Designing a minibinder against RimM

The starting design is an 84-residue helical minibinder that lays its second helix across strands and loops of the target, the ribosome maturation factor RimM from Bacillota. Every structure described here, and every gain, loss or lack of change in binding, is a computational estimate rather than a measurement.

Target sequence: MYIKIGQIVNTHGHRGELKVYPLSDDPQRFYELEHVYIKRNDEYMEYHVHSVRLHQNVVIIALREIPDMNEGEKMKGLYLELPAGELRPLPPGHYYHFQIVGLEVYEGEYYLGKVEEILETGSNDVYVVKKERQKPIYLPALKEVIKKIDLDSGKMEVQIPPGLLE

Starting binder sequence: QDDDDEIIRDIKRRLRRDVRRQIRMALQLIRAPDDPEYKQRFQLYLVRFLNFRDDVDDARSIEELEELIDRFDRLVEKVERLIQ

The two are predicted to dock like this:
């Protein structure tokens, strides 16, 4: 079982570096990686990490098997993954996206739906919350909005600013 | 009937384009090196335009679309005051 830890969104430079959006709120774990897997043609292919650096909320990663921009362009849209057993816990208060997706979202006792997906903005993420037979609602991942995440109960508590859903 | 449907589709297409323009602007401002308080405000406006976009898709009448246009104009005015 493989867990998505980042998505390749673009190339960087001309030597095959990849710009990756991390699928967690603590990308520091990328510095510890010696390898990653990418699913290609329904098979997980191993790629070896040559270097990692962080720039704001984006990871720049070089993989030894991807030596130039032409090969890097083929990787756009694909995911960096790890086997579940190799995934290390994040510090308290930080989460992988897979831990957030599926949480039931409440404001007080009012059920808003489940987190269906997470949109990356280059800063704080946006949680897409969906309730059956209703259009999705979008909530920014700001401390003023996301009040508590309880993985044990599978719940997220929020406080929606006035006018946000109008 | 069929004429109203064409008018509704035309209004929706134009309003969606204007909303996308605002979403792109908000994303650019969020990504710029700037005051964290401004980033938070633009994050909130980004989310308002995302939610508003779905309201446009759900509209079924010209009257509903006219109300949405008014709401869009008021929201854009608030964003413009923020940029000043």
């Amino acid at each position: 079982m493989y867990i998505k830890i980042g998505q390749i969104v673009n190339t960087h430079g001309h030597r095959g570096e990849l710009k990756v959006y991390p699928l967690s709120d603590d990308p520091q774990r990328f510095y510890e990686l010696e390898h990653v897997y990418i699913k290609r043609n329904d098979e997980y292919m191993e790629y070896h990490v040559h270097s990692v650096r962080l720039h704001q909320n984006v990871v720049i990663i070089a993989l030894r098997e991807i030596p130039d921009m032409n090969e890097g362009e083929k990787m756009k849209g694909l995911y960096l993954e790890l086997p579940a057993g190799e995934l290390r816990p994040l510090p308290p208060g930080h989460y992988y996206h897979f831990q957030i997706v599926g949480l039931e979202v409440y404001e007080g006792e009012y059920y808003l739906g489940k987190v269906e997906e997470i949109l990356e903005t280059g800063s704080n993420d946006v949680y897409v919350v969906k309730k059956e037979r209703q259009k999705p609602i979008y909530l920014p991942a700001l401390k003023e909005v996301i009040k508590k995440i309880d993985l044990d109960s599978g719940k997220m508590e929020v406080q929606i600013p006035p006018g946000l859903l109008e | 009937q069929d004429d109203d449907d064409e008018i509704i589709r035309d209004i929706k297409r134009r309003l969606r384009r204007d909303v996308r323009r605002q979403i792109r602007m908000a994303l650019q401002l969020i990504r710029a090196p700037d005051d964290p308080e401004y980033k938070q405000r633009f994050q909130l406006y980004l989310v308002r335009f995302l939610n508003f976009r779905d309201d446009v898709d759900d509209a079924r009448s010209i009257e509903e679309l006219e109300e949405l246009i008014d709401r869009f104009d008021r929201l854009v005015e608030k964003v413009e005051r923020l940029i000043q």

On that helix, the binder's V47 sits against the target's V126, Y138, L139, P140 and L164. Toward one end, binder residues Q40, Q43 and L44 meet the target's N124, L142 and E144. Toward the other, the binder's N51 hydrogen-bonds to the target backbone, while D55 and D58 form salt bridges with the target's K135. The first helix reaches the target's T121, and the third reaches its E166. Each candidate is made from the baseline, the best design so far, and compared with it.

What does I8L do in the binder's first helix? Predicted binding is unchanged, and the baseline stays. Neither isoleucine nor leucine makes steady contact with the target here. A hydrogen bond from the binder's R48 to the backbone of the target's P162 disappears, apparently at little cost.

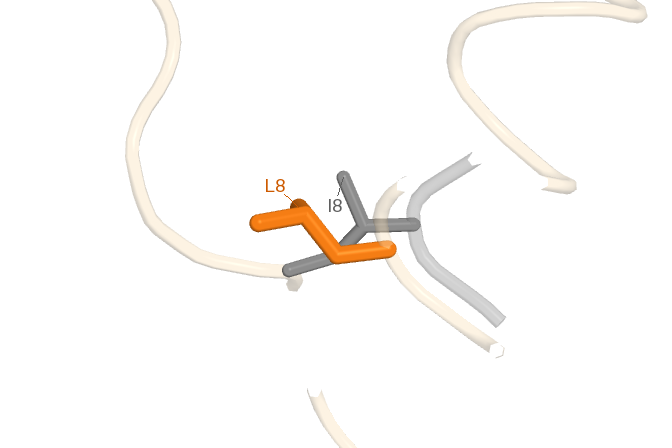
I8L is shown with the old side chain in gray and the new in orange; target residues, blue in the close-ups, are too distant to appear here. In every panel, a dashed line is a polar contact in that particular model; the text counts only contacts that most of the models share.

How does the second helix respond to L44Q+N51A? The pair is predicted to be harmless, but is not kept. Position 44 trades contact with the target's L142 for L164. Alanine at 51 still touches the target's Y138 but loses asparagine's hydrogen bonds, and the binder's R48 and R71 lose theirs too. A new hydrogen bond from the binder's D54 to Y138 may compensate.

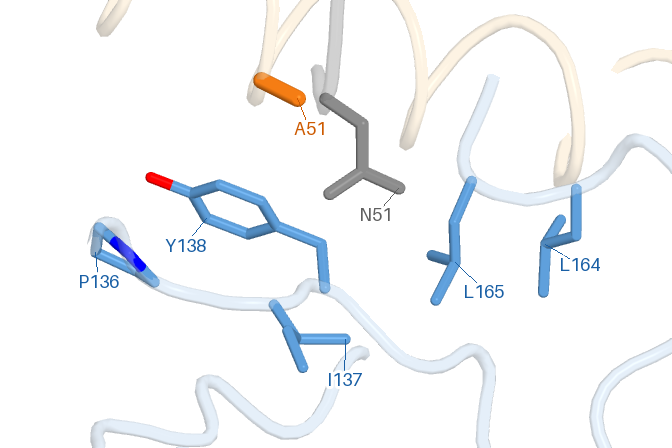
N51A is shown with the target's Y138, L164 and L165.

What about R48K+L50H? The predicted effect is negative. In the baseline, R48 bonds to the backbone of the target's P162 and lies against L164, while L50 rests on the target's Y138. Lysine has less reach than arginine, and histidine is more polar than leucine. Either could matter, but the candidate cannot be placed reliably on the target, so its contacts are unknown.

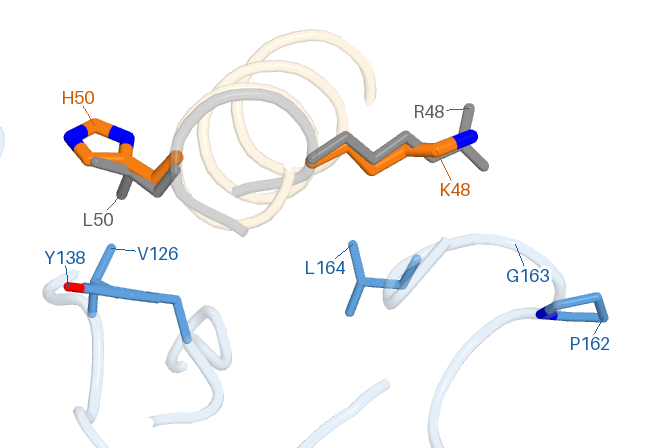
R48K+L50H is shown near the target's Y138, P162 and L164.

What happens with Q43G+R48K? The modelled interaction gets weaker, and the binding arrangement is uncertain. Q43 had hydrogen-bonded to the backbone of the target's N124 and touched P140. Glycine removes that side chain and tends to loosen helices, though its effect cannot be separated from that of the lysine.

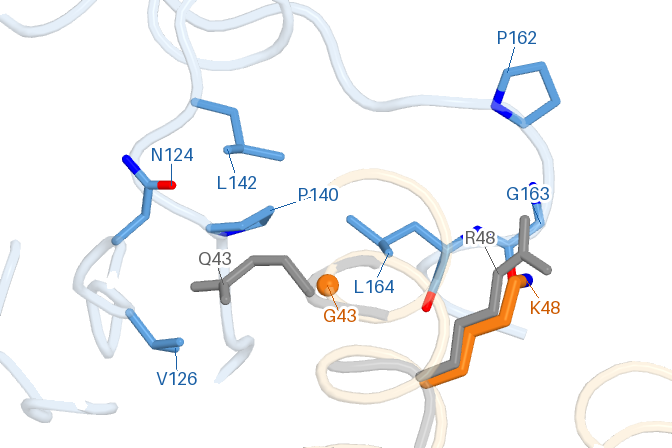
Q43G+R48K is laid onto the earlier design's pose, near the target's N124, P140 and L164.

And R48K+L50A? This is predicted to weaken binding, again without a dependable pose. Alanine would cover less of the target's Y138 ring than leucine does. The recurring R48K is a natural suspect, but it has not appeared alone, and R48's hydrogen bond was lost earlier without harm.

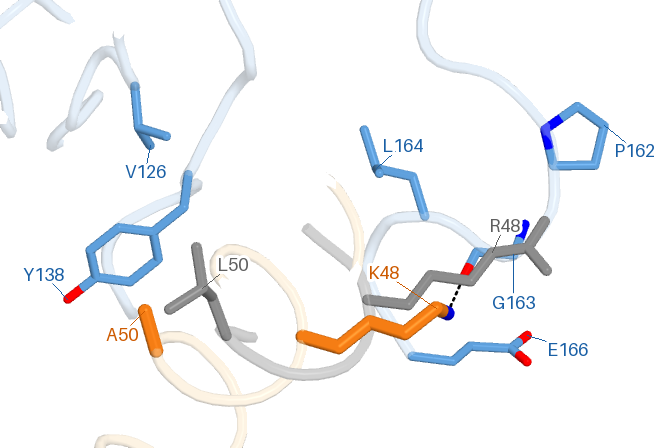
R48K+L50A is shown near the target's Y138, P162 and L164.

How does L44V+L46P fare? Predicted binding is reduced, and no clear complex emerges. The original leucines touch the target's L142 and T121, respectively. Valine shortens the first side chain, while proline at the second site removes a backbone hydrogen-bond donor in mid-helix and probably distorts the main binding surface.

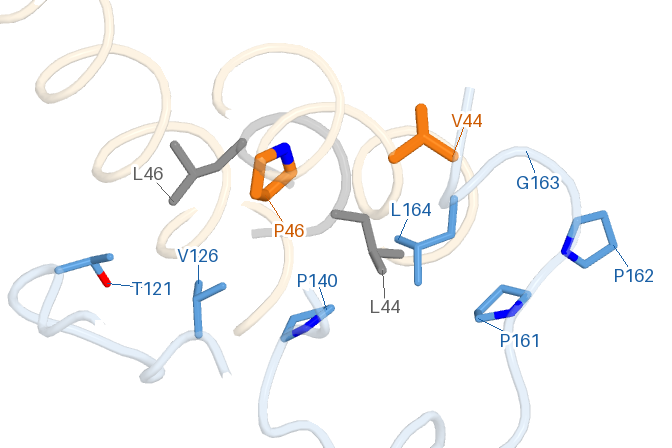
L44V+L46P is shown with the target's T121, P140 and L164.

What does L44A do alone? It is predicted to be harmful, leaving the binder's placement in doubt. Alanine suits helices, so the likelier problem is that a methyl group cannot reach the target's L142 as leucine did. The longer glutamine was tolerated alongside N51A, which suggests that position 44 needs reach.

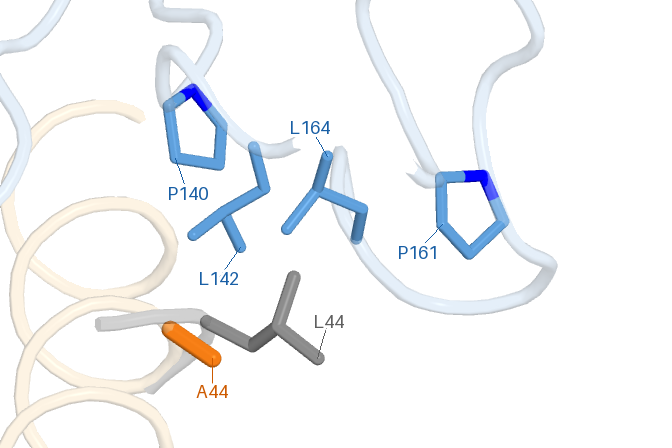
L44A is shown with the target's P140, L142, P161 and L164.

What follows from R48Q+R53M? The modelled interaction gets weaker, with no trustworthy pose to inspect. R48 had met the target's P162 and L164, whereas R53 only grazed Y138. Both mutations remove a positive charge, which may matter against a site with several acidic residues. The starting design remains the baseline.

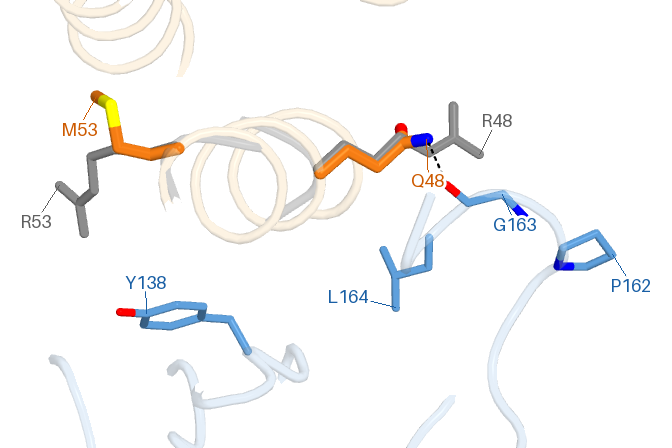
R48Q+R53M is shown near the target's Y138, P162 and L164.

What about V47A, in the middle of the interface? It is predicted to strengthen binding and becomes the baseline. Valine touched the target's V126, Y138, L139, P140 and L164, while alanine retains only P140. A longer contact list is therefore no guarantee of a better fit. The branched valine may crowd this spot, and alanine is also more comfortable in a helix.

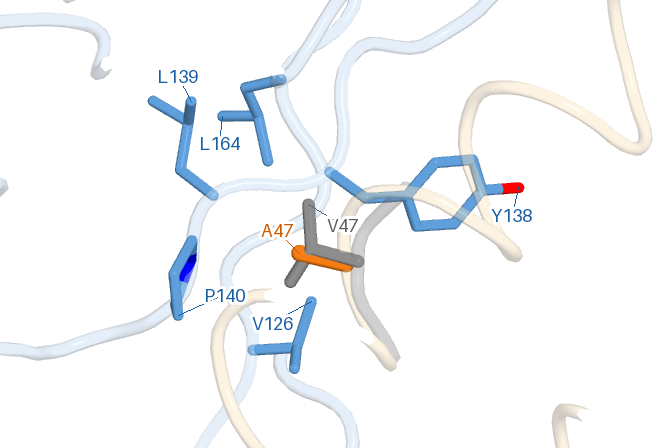
V47A is shown with the target's V126, Y138, L139, P140 and L164.

How does L27R+Q43E compare? The predicted effect is neutral, so neither mutation is retained. Position 27 exchanges packing on the target's T121 for a hydrogen bond to the backbone of E120. Q43, which in this baseline bonds to the target's T121 and N124, becomes a glutamate bonding to S123 and N124. The binder's R31 and L46 also let go of T121, so gains and losses around this loop seem to cancel.

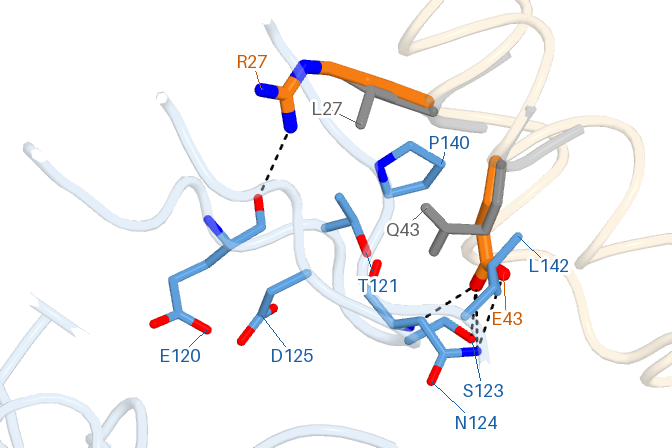
L27R+Q43E is shown with the target's E120, T121, S123 and N124.

What comes of Q40E+L44M? Predicted binding is improved, and both mutations join the baseline. Where leucine touched the target's L142, the long, flexible methionine reaches P140, E144, V145 and P161. Glutamate at 40 stays against L142 but loses glutamine's hydrogen bond to E144. Methionine's fit to this largely nonpolar patch is the more plausible explanation, although neither mutation is tested alone.

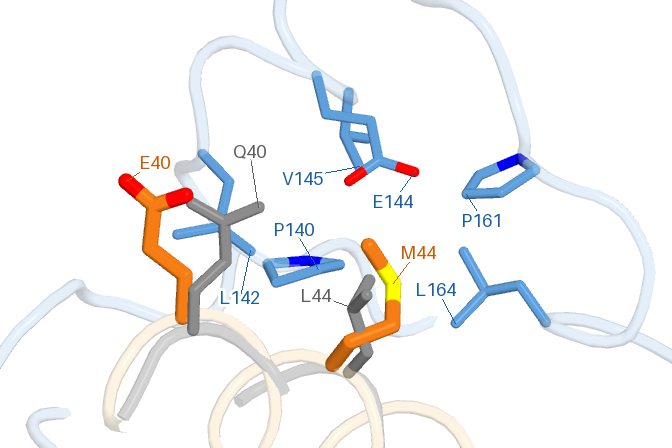
Q40E+L44M is shown with the target's P140, L142, E144, V145 and P161.

What happens with Q43R+A47P? The predicted effect is strongly negative, and the complex cannot be modelled with confidence. Arginine puts a long, charged group where glutamine bonded to the target's T121 and N124. Proline replaces the alanine facing the target's P140 and could kink the helix at the center of the interface.

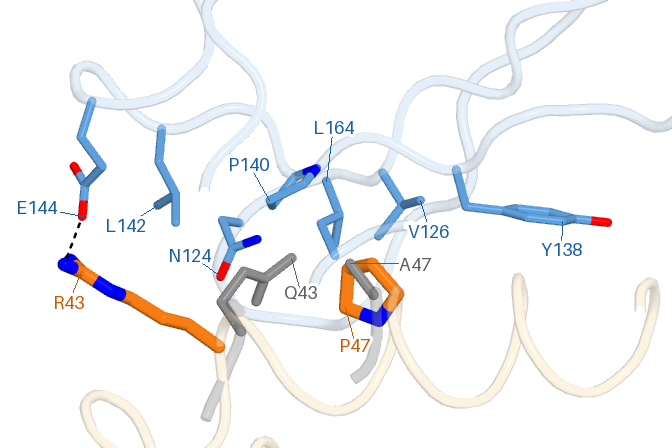
Q43R+A47P is shown near the target's N124, Y138 and P140.

How does the binder respond to R53W+D55W? The modelled interaction gets much weaker. Position 53 goes from brushing the target's Y138 to having no steady contact. At 55, tryptophan gives up the salt bridge to the target's K135 and lies against L165 and E166, while the binder's N51 loses touch with L165. The bulky ring may intrude on that neighbor's packing, though the other tryptophan could also contribute.

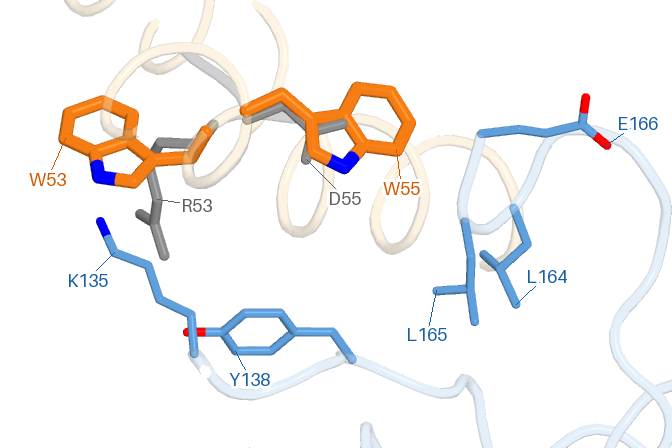
R53W+D55W is shown with the target's K135, Y138, L165 and E166.

What about L27N+E40A? The pair is predicted to weaken binding. The shorter reach and polar amide of asparagine leave it only glancing at the target's T121, where leucine had packed. Alanine at 40 still meets the target's L142. The contacts point more toward position 27, but its earlier arginine was tolerated, perhaps by finding a replacement bond, and the two mutations remain entangled.

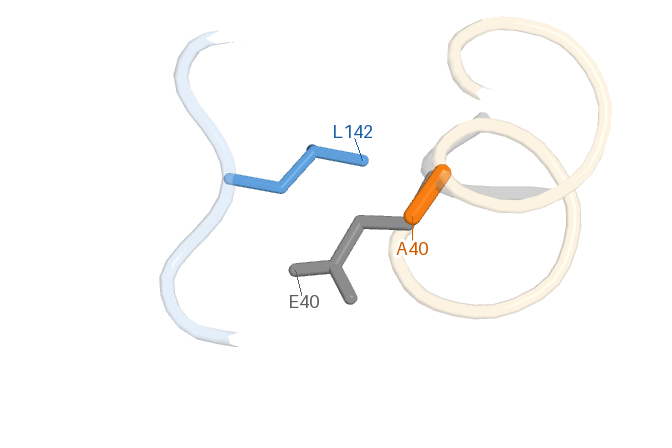
E40A is shown beside the target's L142.

What does A47V do now that E40 and M44 are present? Predicted binding is reduced, so alanine stays. Valine recovers its contacts with the target's V126, Y138, L139 and L164, and the binder's Q43 gains a hydrogen bond to the backbone of the target's D125. Even so, the predictions prefer alanine in both backgrounds, supporting the idea of a tight space.

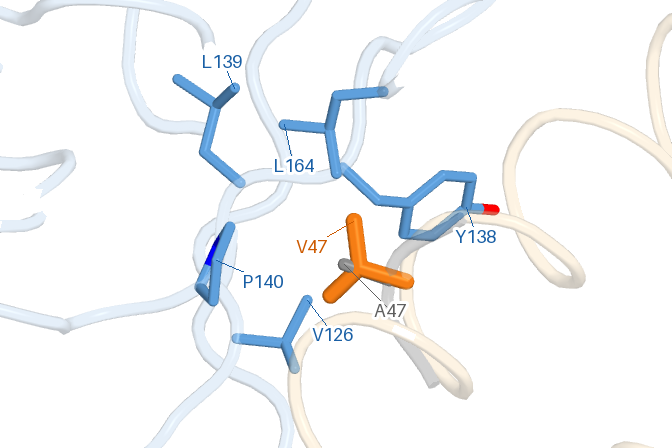
A47V is shown with the target's V126, Y138, L139, P140 and L164.

How does Q43V+L65V fare? It is predicted to be helpful and becomes the baseline. Position 43 gives up hydrogen bonds to the target's T121 and N124, and valine packs against N124 and P140. The binder's I30 also comes into contact with T121. A compact nonpolar group may let the surfaces settle together. Position 65, in the third helix, has no steady target contact with either residue, but an indirect contribution is possible.

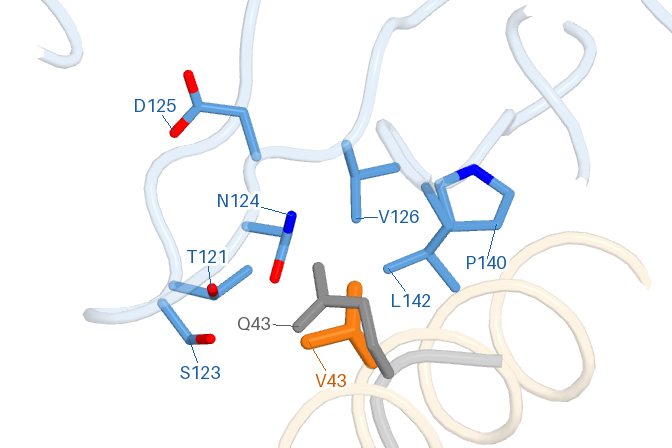
Q43V is shown with the target's T121, N124, P140 and L142.

What is the effect of D55S+I62V? Predicted binding is essentially unchanged, and the baseline stands. Serine loses the salt bridge to the target's K135, while the backbone of the binder's D54 picks up a hydrogen bond to that lysine. Position 62 stays out of steady contact. The D55 bridge thus looks replaceable, so its loss alone probably does not explain the tryptophan result.

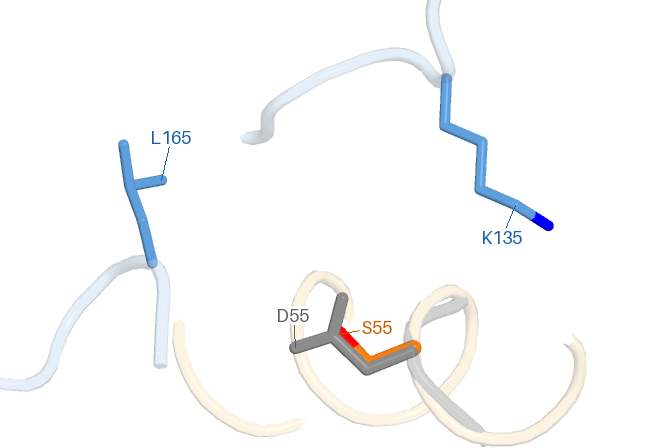
D55S is shown with the target's K135 and L165.

What happens with A47I+R53E? The pair is predicted to be very harmful and is not kept. Isoleucine adds contacts with the target's V126, Y138 and L164, while glutamate at 53 loses arginine's faint touch on Y138. The binder's D54 gains a bond to Y138, but its V43 leaves the target's N124, its M44 leaves L142 and E144, and its E40 comes close to the like-charged E144. Bulk at 47 may be prying the helix away, although the charge reversal could share responsibility.

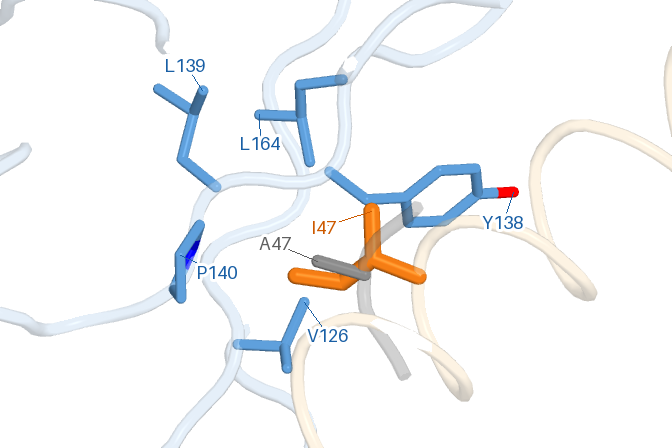
A47I is shown with the target's V126, Y138, L139, P140 and L164.

The best design overall carries Q40E+Q43V+L44M+V47A+L65V. Its predicted binding is much stronger than that of the starting design, and its interface is modelled with confidence.

Final binder sequence: QDDDDEIIRDIKRRLRRDVRRQIRMALQLIRAPDDPEYKERFVMYLARFLNFRDDVDDARSIEEVEELIDRFDRLVEKVERLIQ

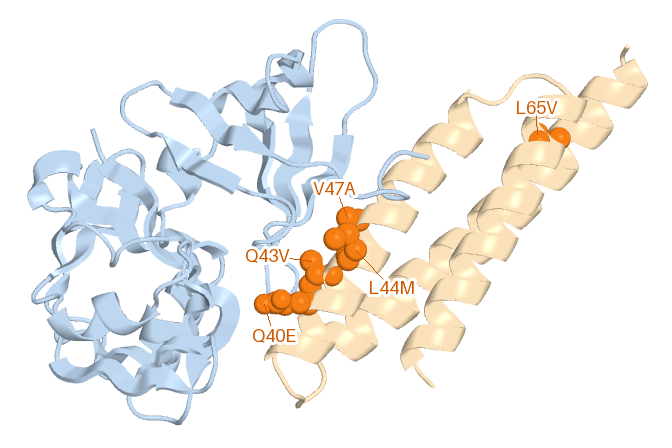
The final complex is shown with the target in pale blue, the binder in pale orange and the mutated side chains as orange spheres.

Against RimM, the predictions favor an unbroken helix fitted closely around the target's P140. The clearest preference is for alanine at binder position 47, where the branched valine fares worse despite touching more. Position 44 appears to need a long side chain, with methionine spanning the target's P140, L142, E144 and P161. A compact valine suits position 43 beside the target's N124, though the support for both V43 and M44 comes from paired mutations.

Around this center, the favored design keeps nonpolar binder residues L27, I30 and L46 against the target's T121, and L50 against Y138. The binder's R48 lies along the target's G163 and L164, and both R48 and R53 are worth retaining, since every pair that replaces either has weaker predicted binding. The polar contacts of the binder's N51 and D55 seem more negotiable. The predictions discourage bulk at 47 and a short side chain at 44 and, less cleanly, proline or glycine in the binding helix and tryptophans at 53 and 55.